# Designing a minibinder against Algiphilus CutA

The target was the divalent-cation tolerance protein CutA from Algiphilus.

Target sequence: MSEPLIVLITATEAEAPSLAEALVERRLVACVNIVAPVRSVFRWEGHIESEAEALLVCKTDAGRYDALEVALPALHSYDVPECIAVSTDRALSAYTQWVTEESTPAEGAS

Starting binder sequence: NSEEAYRKIEALEGRVKPTFMMEVLKRLEENEEGRDPEEIVEEVFEEFSRPSRGVSKWFEESFELMLEALRQ

A model of the two together, with the target as the first chain:
Amino acid sequence: MSEPLIVLITATEAEAPSLAEALVERRLVACVNIVAPVRSVFRWEGHIESEAEALLVCKTDAGRYDALEVALPALHSYDVPECIAVSTDRALSAYTQWVTEESTPAEGAS
Amino acid sequence: NSEEAYRKIEALEGRVKPTFMMEVLKRLEENEEGRDPEEIVEEVFEEFSRPSRGVSKWFEESFELMLEALRQ
């Protein structure tokens, strides 16, 4: 059984709940913790920007990341959404099993 | 009216960004005060946008399709 991934996605506070629901409904992730507000600081078009956003802390099976990455642009309002996976070293085995089960397509998985 | 607007937006399923459509539908369903449906669509578009993050083309097209549908 592969280790779960933590996937970090940012969104506006307004979109975060709908995006989280869409990801879970499609079994692209097992669950999402929404952290808001977060302060995003970054360079954009030559200027340092500082903006409030929401951080989606998603948990998914390692085998689902490619499907998540392909699906996210069609779900997210940003042109280039932040989507970064972090591997985990250890996790409670029952939790890992639950993550795999809830991030596996219900039928017709290819 | 909000019920008519709801049906018009719902009919766009598959042609517009799903998160945008779902939030608009939610607000139309909760629209007891009778706010203008076009203002609701505009509000969600603005709230889902960050200029520094860019707006995907399909999100912009979804916005235009929703306004067009409401204006039939």
């Amino acid at each position: 059984m592969s280790e779960p991934l933590i996937v970090l996605i940012t969104a506006t506070e307004a979109e975060a709940p709908s995006l989280a629901e869409a990801l879970v409904e499609r079994r692209l992730v097992a669950c999402v913790n929404i952290v808001a507000p977060v302060r995003s600081v970054f360079r954009w078009e030559g200027h340092i920007e500082s903006e409030a956003e929401a951080l989606l802390v998603c948990k998914t099976d390692a085998g689902r990341y490619d499907a998540l990455e392909v699906a996210l642009p069609a779900l997210h309002s940003y042109d280039v959404p932040e989507c970064i996976a972090v591997s985990t070293d250890r996790a409670l085995s029952a939790y890992t099993q639950w993550v795999t089960e809830e991030s596996t397509p219900a039928e017709g998985a290819s | 009216n909000s019920e008519e607007a709801y049906r018009k937006i719902e009919a766009l399923e598959g042609r517009v960004k799903p998160t945008f459509m779902m939030e608009v539908l939610k607000r139309l369903e909760e629209n007891e005060e009778g706010r203008d449906p076009e203002e609701i669509v505009e509000e969600v578009f603005e709230e889902f946008s960050r200029p520094s993050r860019g707006v995907s083309k399909w999100f912009e097209e979804s916005f235009e399709l929703m306004l067009e549908a409401l204006r039939q």

Every structure and binding effect here came from a prediction model, so these are informed guesses and not measurements.

## The Lys17 loop and the end of the third helix

The first mutant had arginine in place of the binder's Lys17, a loop residue that hydrogen-bonded to the backbone of target Pro73, Ala74 and His76 and lay against His76 and Ser77. It was predicted to bind more weakly than the starting design, which remained the template, meaning the best design so far. The model could not place the mutant reliably. Arginine kept the positive charge, so perhaps its longer, broader tip fitted those backbone carbonyls poorly.

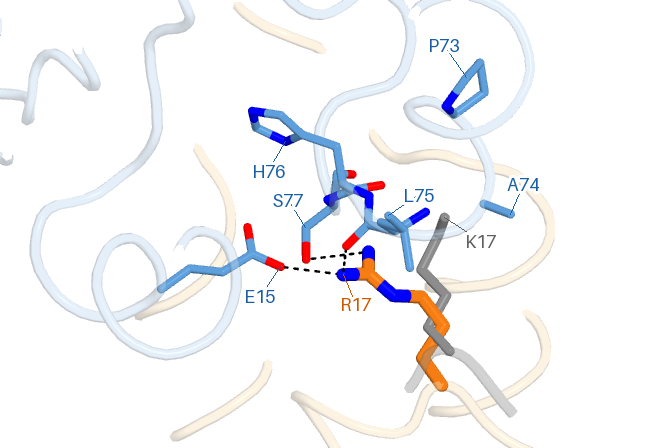
Arginine in place of binder Lys17 near target Pro73 to Ser77, with the old side chain gray, the new one orange and target residues blue. Dashes in these pictures mark polar contacts in a single prediction; the text follows the consensus of the predictions, so the two can differ.

Next came methionine in place of Phe48, whose ring rested on target Ala14 and Glu15 from the binder's third helix. This mutant also scored below the template and had no dependable pose. Methionine is hydrophobic too, but a flexible chain may have been a poor substitute for a flat, rigid ring.

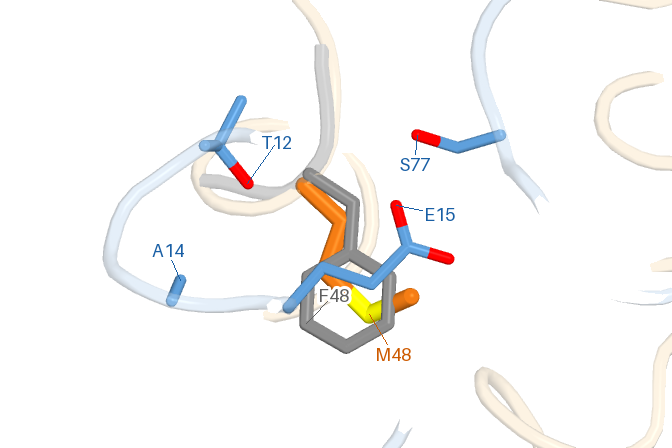
Methionine in place of binder Phe48, with target Thr12, Ala14, Glu15 and Ser77.

## The long loop and its neighboring helices

One mutant paired serine in place of Arg50 with tyrosine in place of Phe59. From the binder's long loop, Arg50 had touched target Thr12 and Tyr78, formed a salt bridge with Glu51 and hydrogen-bonded to the Ala52 backbone. Phe59, in the fourth helix, had leaned on target Ser77.

The pair was predicted to boost binding, and both swaps entered the template. Ser50 hydrogen-bonded to target Glu51 and still touched Tyr78, while Tyr59 stayed on Ser77. Binder Phe48 gained a backbone hydrogen bond to target Thr12 and a contact with Ser18, although binder Lys17 lost some contacts and Thr19 lost its bond to target Glu15. The smaller serine may have let the loop settle differently, but neither swap was tested alone.

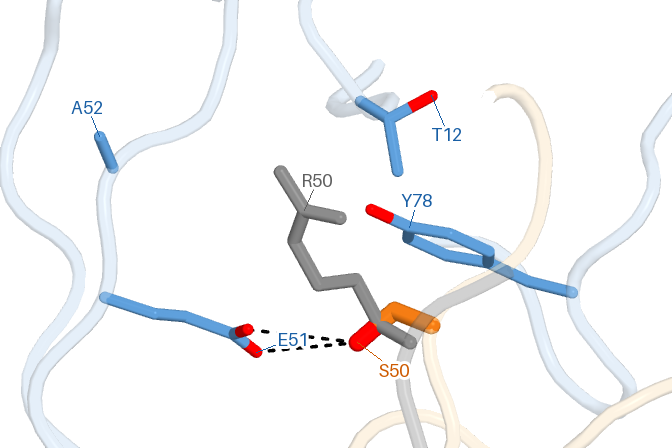
Serine in place of binder Arg50, with target Thr12, Glu51, Ala52 and Tyr78.

The following mutant carried isoleucine in place of Thr19 and tyrosine in place of Ser50. Thr19, in the second helix, had touched target Leu75 and hydrogen-bonded to its backbone, while Ser50 had met Glu51 and Tyr78. The result was expected to be a weaker binder, and both swaps were dropped.

Ile19 reached target Ser18, Leu19, Ala22 and Leu75. Tyr50 lay on Thr12 and Glu51 and bonded to the Ala52 backbone, but the serine's bond to Glu51 and contact with Tyr78 disappeared, as did the bond from binder Phe48 to Thr12. The bulky tyrosine might have displaced the loop, though isoleucine could also have been responsible.

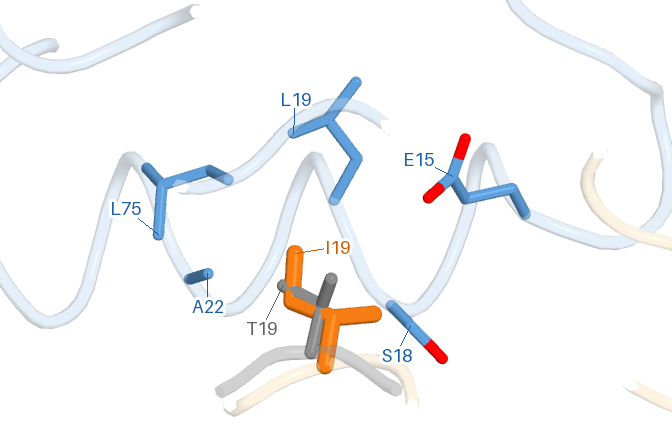
Isoleucine in place of binder Thr19, with target Glu15, Ser18, Leu19, Ala22 and Leu75.

Glycine in place of Ser52 removed a loop side chain that had sat against target Phe42, Trp44 and Glu49 and hydrogen-bonded to Glu51. This was predicted to diminish binding. Gly52 kept only a backbone hydrogen bond to Trp44, and binder Phe48 lost its Thr12 bond and Ser18 contact. New contacts at binder Lys17 and Pro18 evidently did not compensate. Losing the hydroxyl and adding flexibility probably loosened the loop.

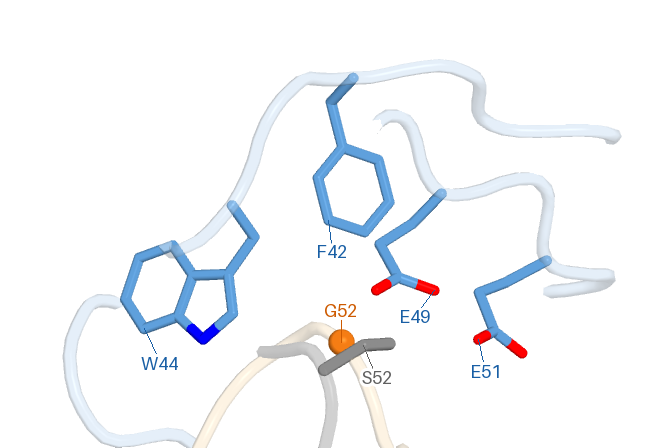
Glycine in place of binder Ser52, with target Phe42, Trp44, Glu49 and Glu51.

Histidine in place of Phe48 was then combined with arginine in place of Ser50. In the template, Phe48 covered target Ala14, Glu15 and Ser18, with backbone hydrogen bonds to Thr12 and Ser77, and Ser50 bonded to Glu51. The mutant scored far below the template, with no credible placement. Because arginine had been compatible with a bound pose in the starting design, the smaller, more polar histidine ring was the likelier culprit, though it was not isolated.

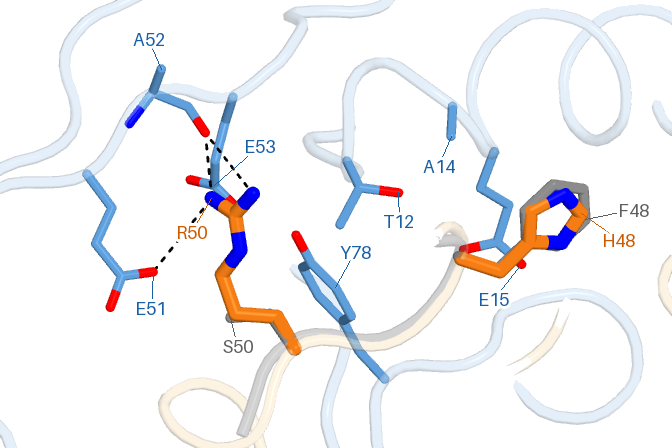
Histidine in place of binder Phe48 and arginine in place of Ser50, with target residues including Ala14, Glu15, Glu51 and Tyr78.

Tyrosine in place of Ser50 returned, this time with serine in place of Pro51. Ser50 had engaged target Glu51 and Tyr78, whereas Pro51 only grazed Trp44. Much weaker binding was predicted, and the complex became uncertain. Proline restricts the backbone, so losing it may have made it harder for the loop to hold its shape around a large tyrosine.

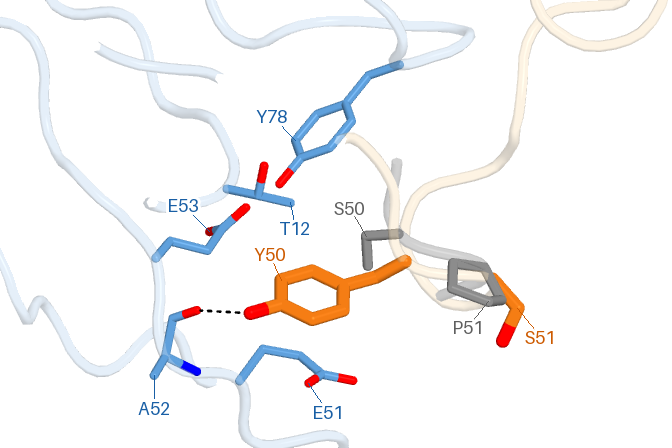
Tyrosine in place of binder Ser50 and serine in place of Pro51, with target residues including Thr12, Glu51 and Tyr78.

## The loop around Arg53

Farther along, a mutant had proline in place of Arg53 and valine in place of Gly54. Arg53 had lain against target Phe42 and Tyr78 and formed a salt bridge with target Glu53, while Gly54 made a backbone-to-backbone hydrogen bond with Asp79. The mutant was expected to be a far weaker binder, and no trustworthy pose emerged. Either swap could have done this: proline removed the charge, and valine cannot easily adopt many of the backbone angles open to glycine.

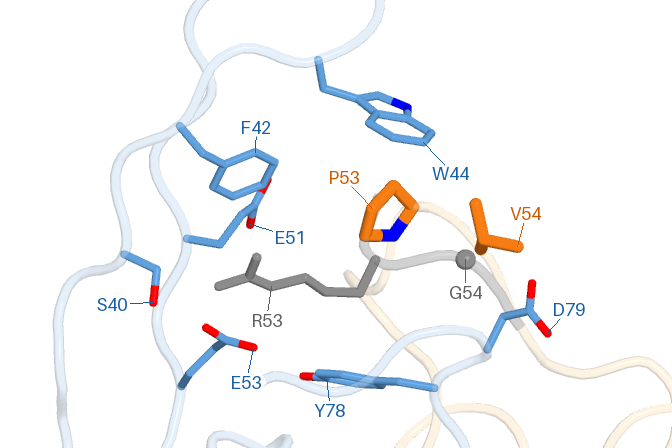
Proline in place of binder Arg53 and valine in place of Gly54, with target residues including Phe42, Glu53, Tyr78 and Asp79.

Serine in place of Arg53 changed only the side chain that met target Phe42, Tyr78 and Glu53. Even this single swap was predicted to diminish binding sharply, leaving the binder without a well-defined position. Arginine probably suited the site because it could stretch along the aromatic rings and deliver a positive charge to the glutamate. Serine could do neither.

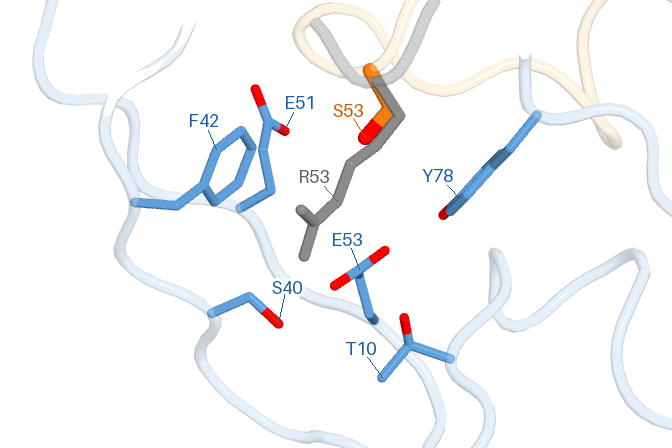
Serine in place of binder Arg53, with target residues including Phe42, Glu51, Glu53 and Tyr78.

## The second helix and the start of the long loop

Glutamine in place of Glu23 was tried together with alanine in place of Ser49. Glu23, in the binder's second helix, had hydrogen-bonded to target Ser18, and Ser49 had only brushed Thr12 and Ser77. The pair scored far below the template and could not be docked with confidence. The old contacts did little to explain so large a drop. Glutamate may have been the better hydrogen-bond acceptor, or the serine may have helped shape the loop.

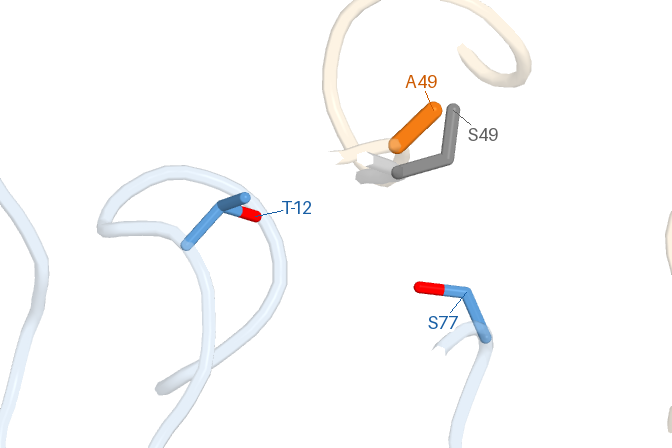
Alanine in place of binder Ser49, with target Thr12 and Ser77.

Another mutant combined alanine in place of Pro18 with aspartate in place of Ser49. Both old residues made only glancing contacts, Pro18 with target Arg26, Ala74 and Leu75, and Ser49 with Thr12 and Ser77. It was predicted to bind more weakly, again without a reliable pose. A new negative charge near an acidic stretch of the target might have hurt, as might losing the proline.

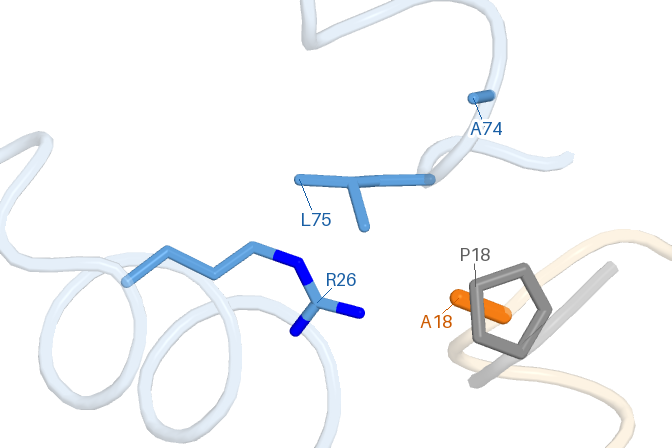
Alanine in place of binder Pro18, with target Arg26, Ala74 and Leu75.

Phenylalanine in place of Thr19 put a large ring where a small side chain had touched target Leu75 and bonded to its backbone. The mutant was expected to be a much weaker binder, and its position on the target was unresolved. Most likely the ring was too big for the space between target Ser18 and Leu75.

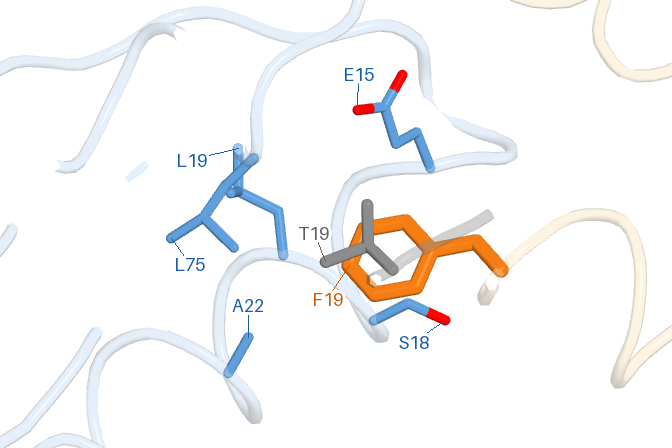
Phenylalanine in place of binder Thr19, with target Glu15, Ser18, Leu19, Ala22 and Leu75.

Leucine in place of Glu47 altered a third-helix residue that reached the target through a backbone hydrogen bond to Thr12. This mutant scored below the template. Leu47 kept the same bond, so the contacts did not account for the decline.

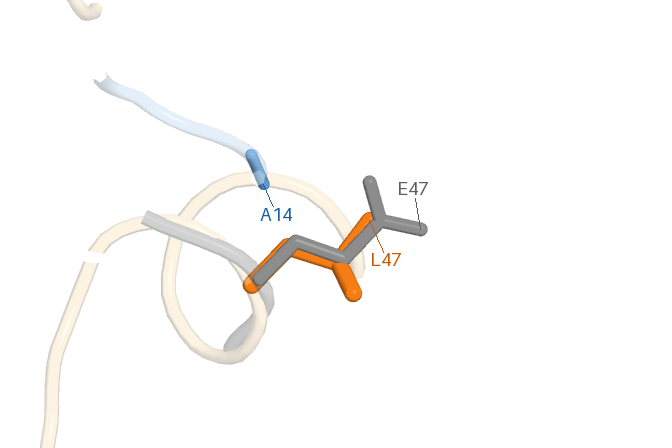
Leucine in place of binder Glu47, with target Ala14.

## The binder's face toward target Leu75 and Tyr78

Alanine in place of Pro18 was then tested alone, at the start of the second helix where proline had skimmed target Arg26, Ala74 and Leu75. It was predicted to diminish binding. Ala18 only grazed Arg26, although neighboring Thr19 picked up target Ser18. Proline often suits the first turn of a helix, and it may have steadied this one beside Leu75. The swap could therefore explain at least part of the earlier loss with Asp49.

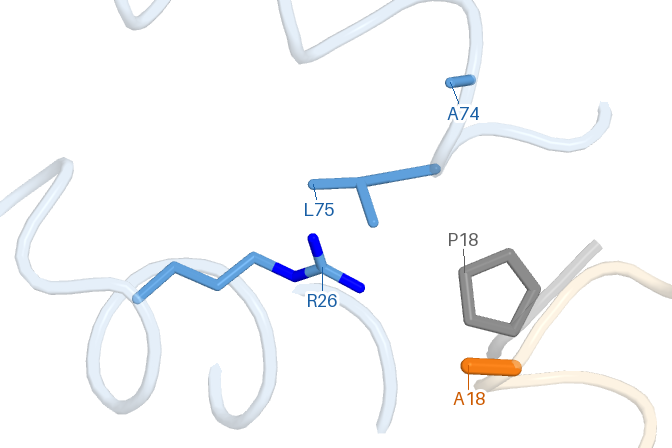
Alanine alone in place of binder Pro18, with target Arg26, Ala74 and Leu75.

Valine in place of Thr19 exchanged the hydroxyl for a methyl group, at the residue that had touched target Leu75 and bonded to its backbone. The mutant was predicted to bind much more tightly and became the template.

Val19 gave up the hydrogen bond and nestled against target Ser18 and Leu75. Valine has nearly the shape of threonine, so the gain probably came from burying a nonpolar group without adding bulk. That reading fitted the poor result with phenylalanine. Isoleucine may already have been too large, but its pairing with Tyr50 left this open.

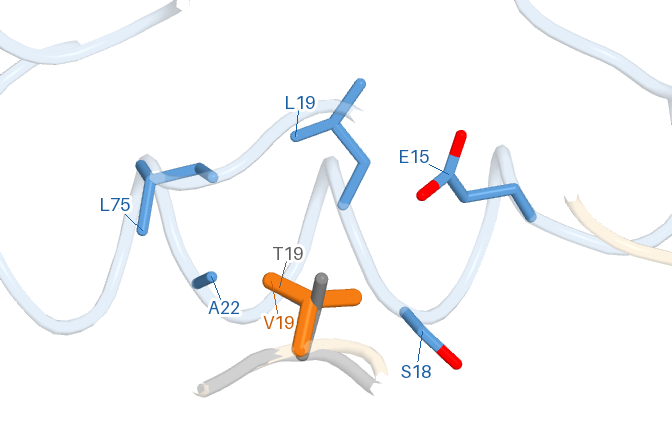
Valine in place of binder Thr19, with target Glu15, Ser18, Leu19, Ala22 and Leu75.

On this template came leucine in place of Phe48 and lysine in place of Arg53. Phe48 had covered target Ala14, Glu15 and Ser18, and Arg53 had engaged Phe42, Tyr78 and Glu53. The mutant scored far below the template, so neither swap was kept.

Most contacts survived. Lys53 retained the salt bridge and both aromatic neighbors, and Leu48 kept the backbone bonds to target Thr12 and Ser77. However, Leu48 no longer reached Ser18, and binder Ser50 lost Tyr78. The flat phenyl and guanidinium groups may have fitted more closely than their replacements, but the two effects could not be separated.

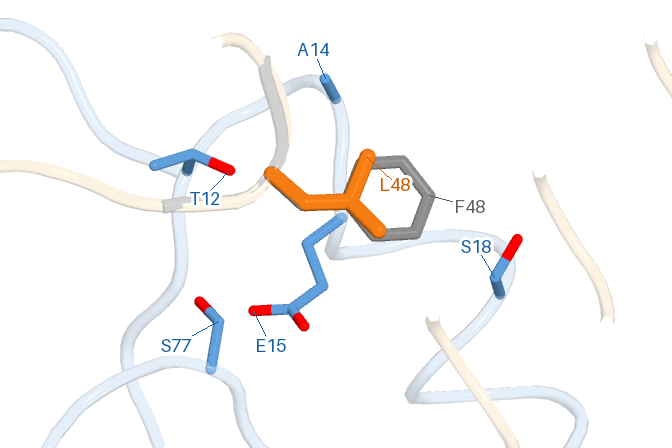
Leucine in place of binder Phe48, with target Thr12, Ala14, Glu15, Ser18 and Ser77.

Asparagine in place of Lys17 shortened a side chain that had been hydrogen-bonding to the backbone of target Pro73 and His76 and touching Ala74. This was predicted to boost binding, and the swap was kept. Asn17 bonded to the backbone of Ala74 and Leu75 instead. Given the decline with arginine, a short amide seemed to suit the end of this target helix better than a long cation, perhaps because it had less freedom to lose on binding.

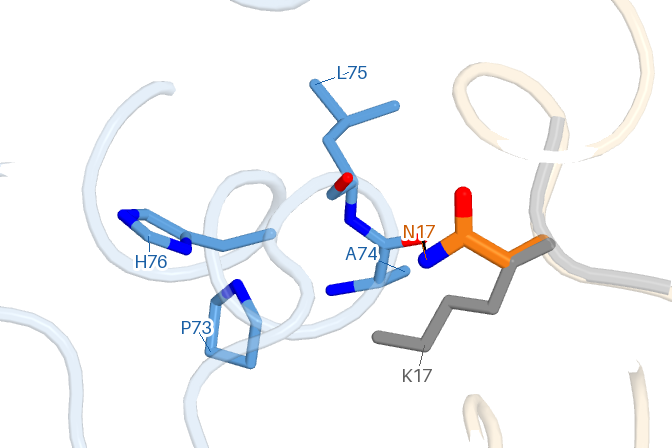
Asparagine in place of binder Lys17, with target Pro73, Ala74, Leu75 and His76.

## What the target wanted from a binder

The best design carried Asn17, Val19, Ser50 and Tyr59. It had a confidently modelled interface and was predicted to bind far more tightly than the starting design.

Final binder sequence: NSEEAYRKIEALEGRVNPVFMMEVLKRLEENEEGRDPEEIVEEVFEEFSSPSRGVSKWYEESFELMLEALRQ

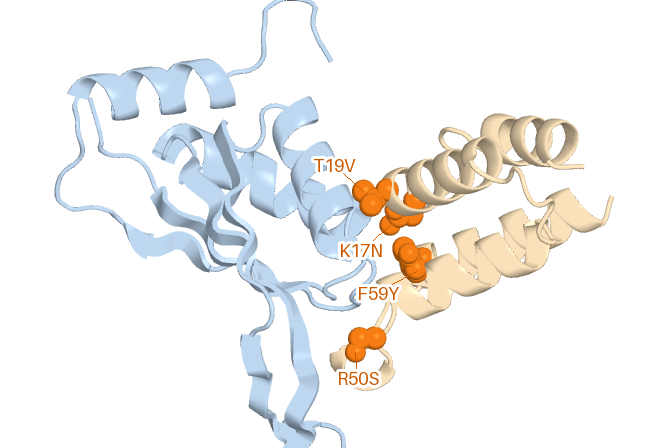
The whole final complex, with the target pale blue, the binder pale orange and side chains that differ from the start as orange spheres.

Against the target's helices, the predictions favored a short hydrogen-bond donor at binder position 17, proline at 18 and a small hydrophobic side chain at 19, all gathered around target Leu75. They also favored keeping the binder's Phe48 ring over target Ala14, Glu15 and Ser18.

In the long loop, they favored serines at 50 and 52 for target Glu51, and Arg53 for the aromatic rings and charge of target Phe42, Tyr78 and Glu53. Binder Gly54 and Ser56 paired with the backbone of target Asp79 and Ser77, Glu23 bonded to Ser18, and Trp58 and Tyr59 rested on Ala74 and Ser77. Ser50 and Tyr59 were only ever introduced together, and Ser56 and Trp58 were never varied.

The predictions argued against arginine at binder position 17, a large ring at 19, leucine at 47, replacing Phe48, and trimming Ser52 or Arg53. Mutants that changed Glu23, Ser49, Pro51 or Gly54, or enlarged Ser50, also fared poorly, though each carried a second swap that could have been the cause.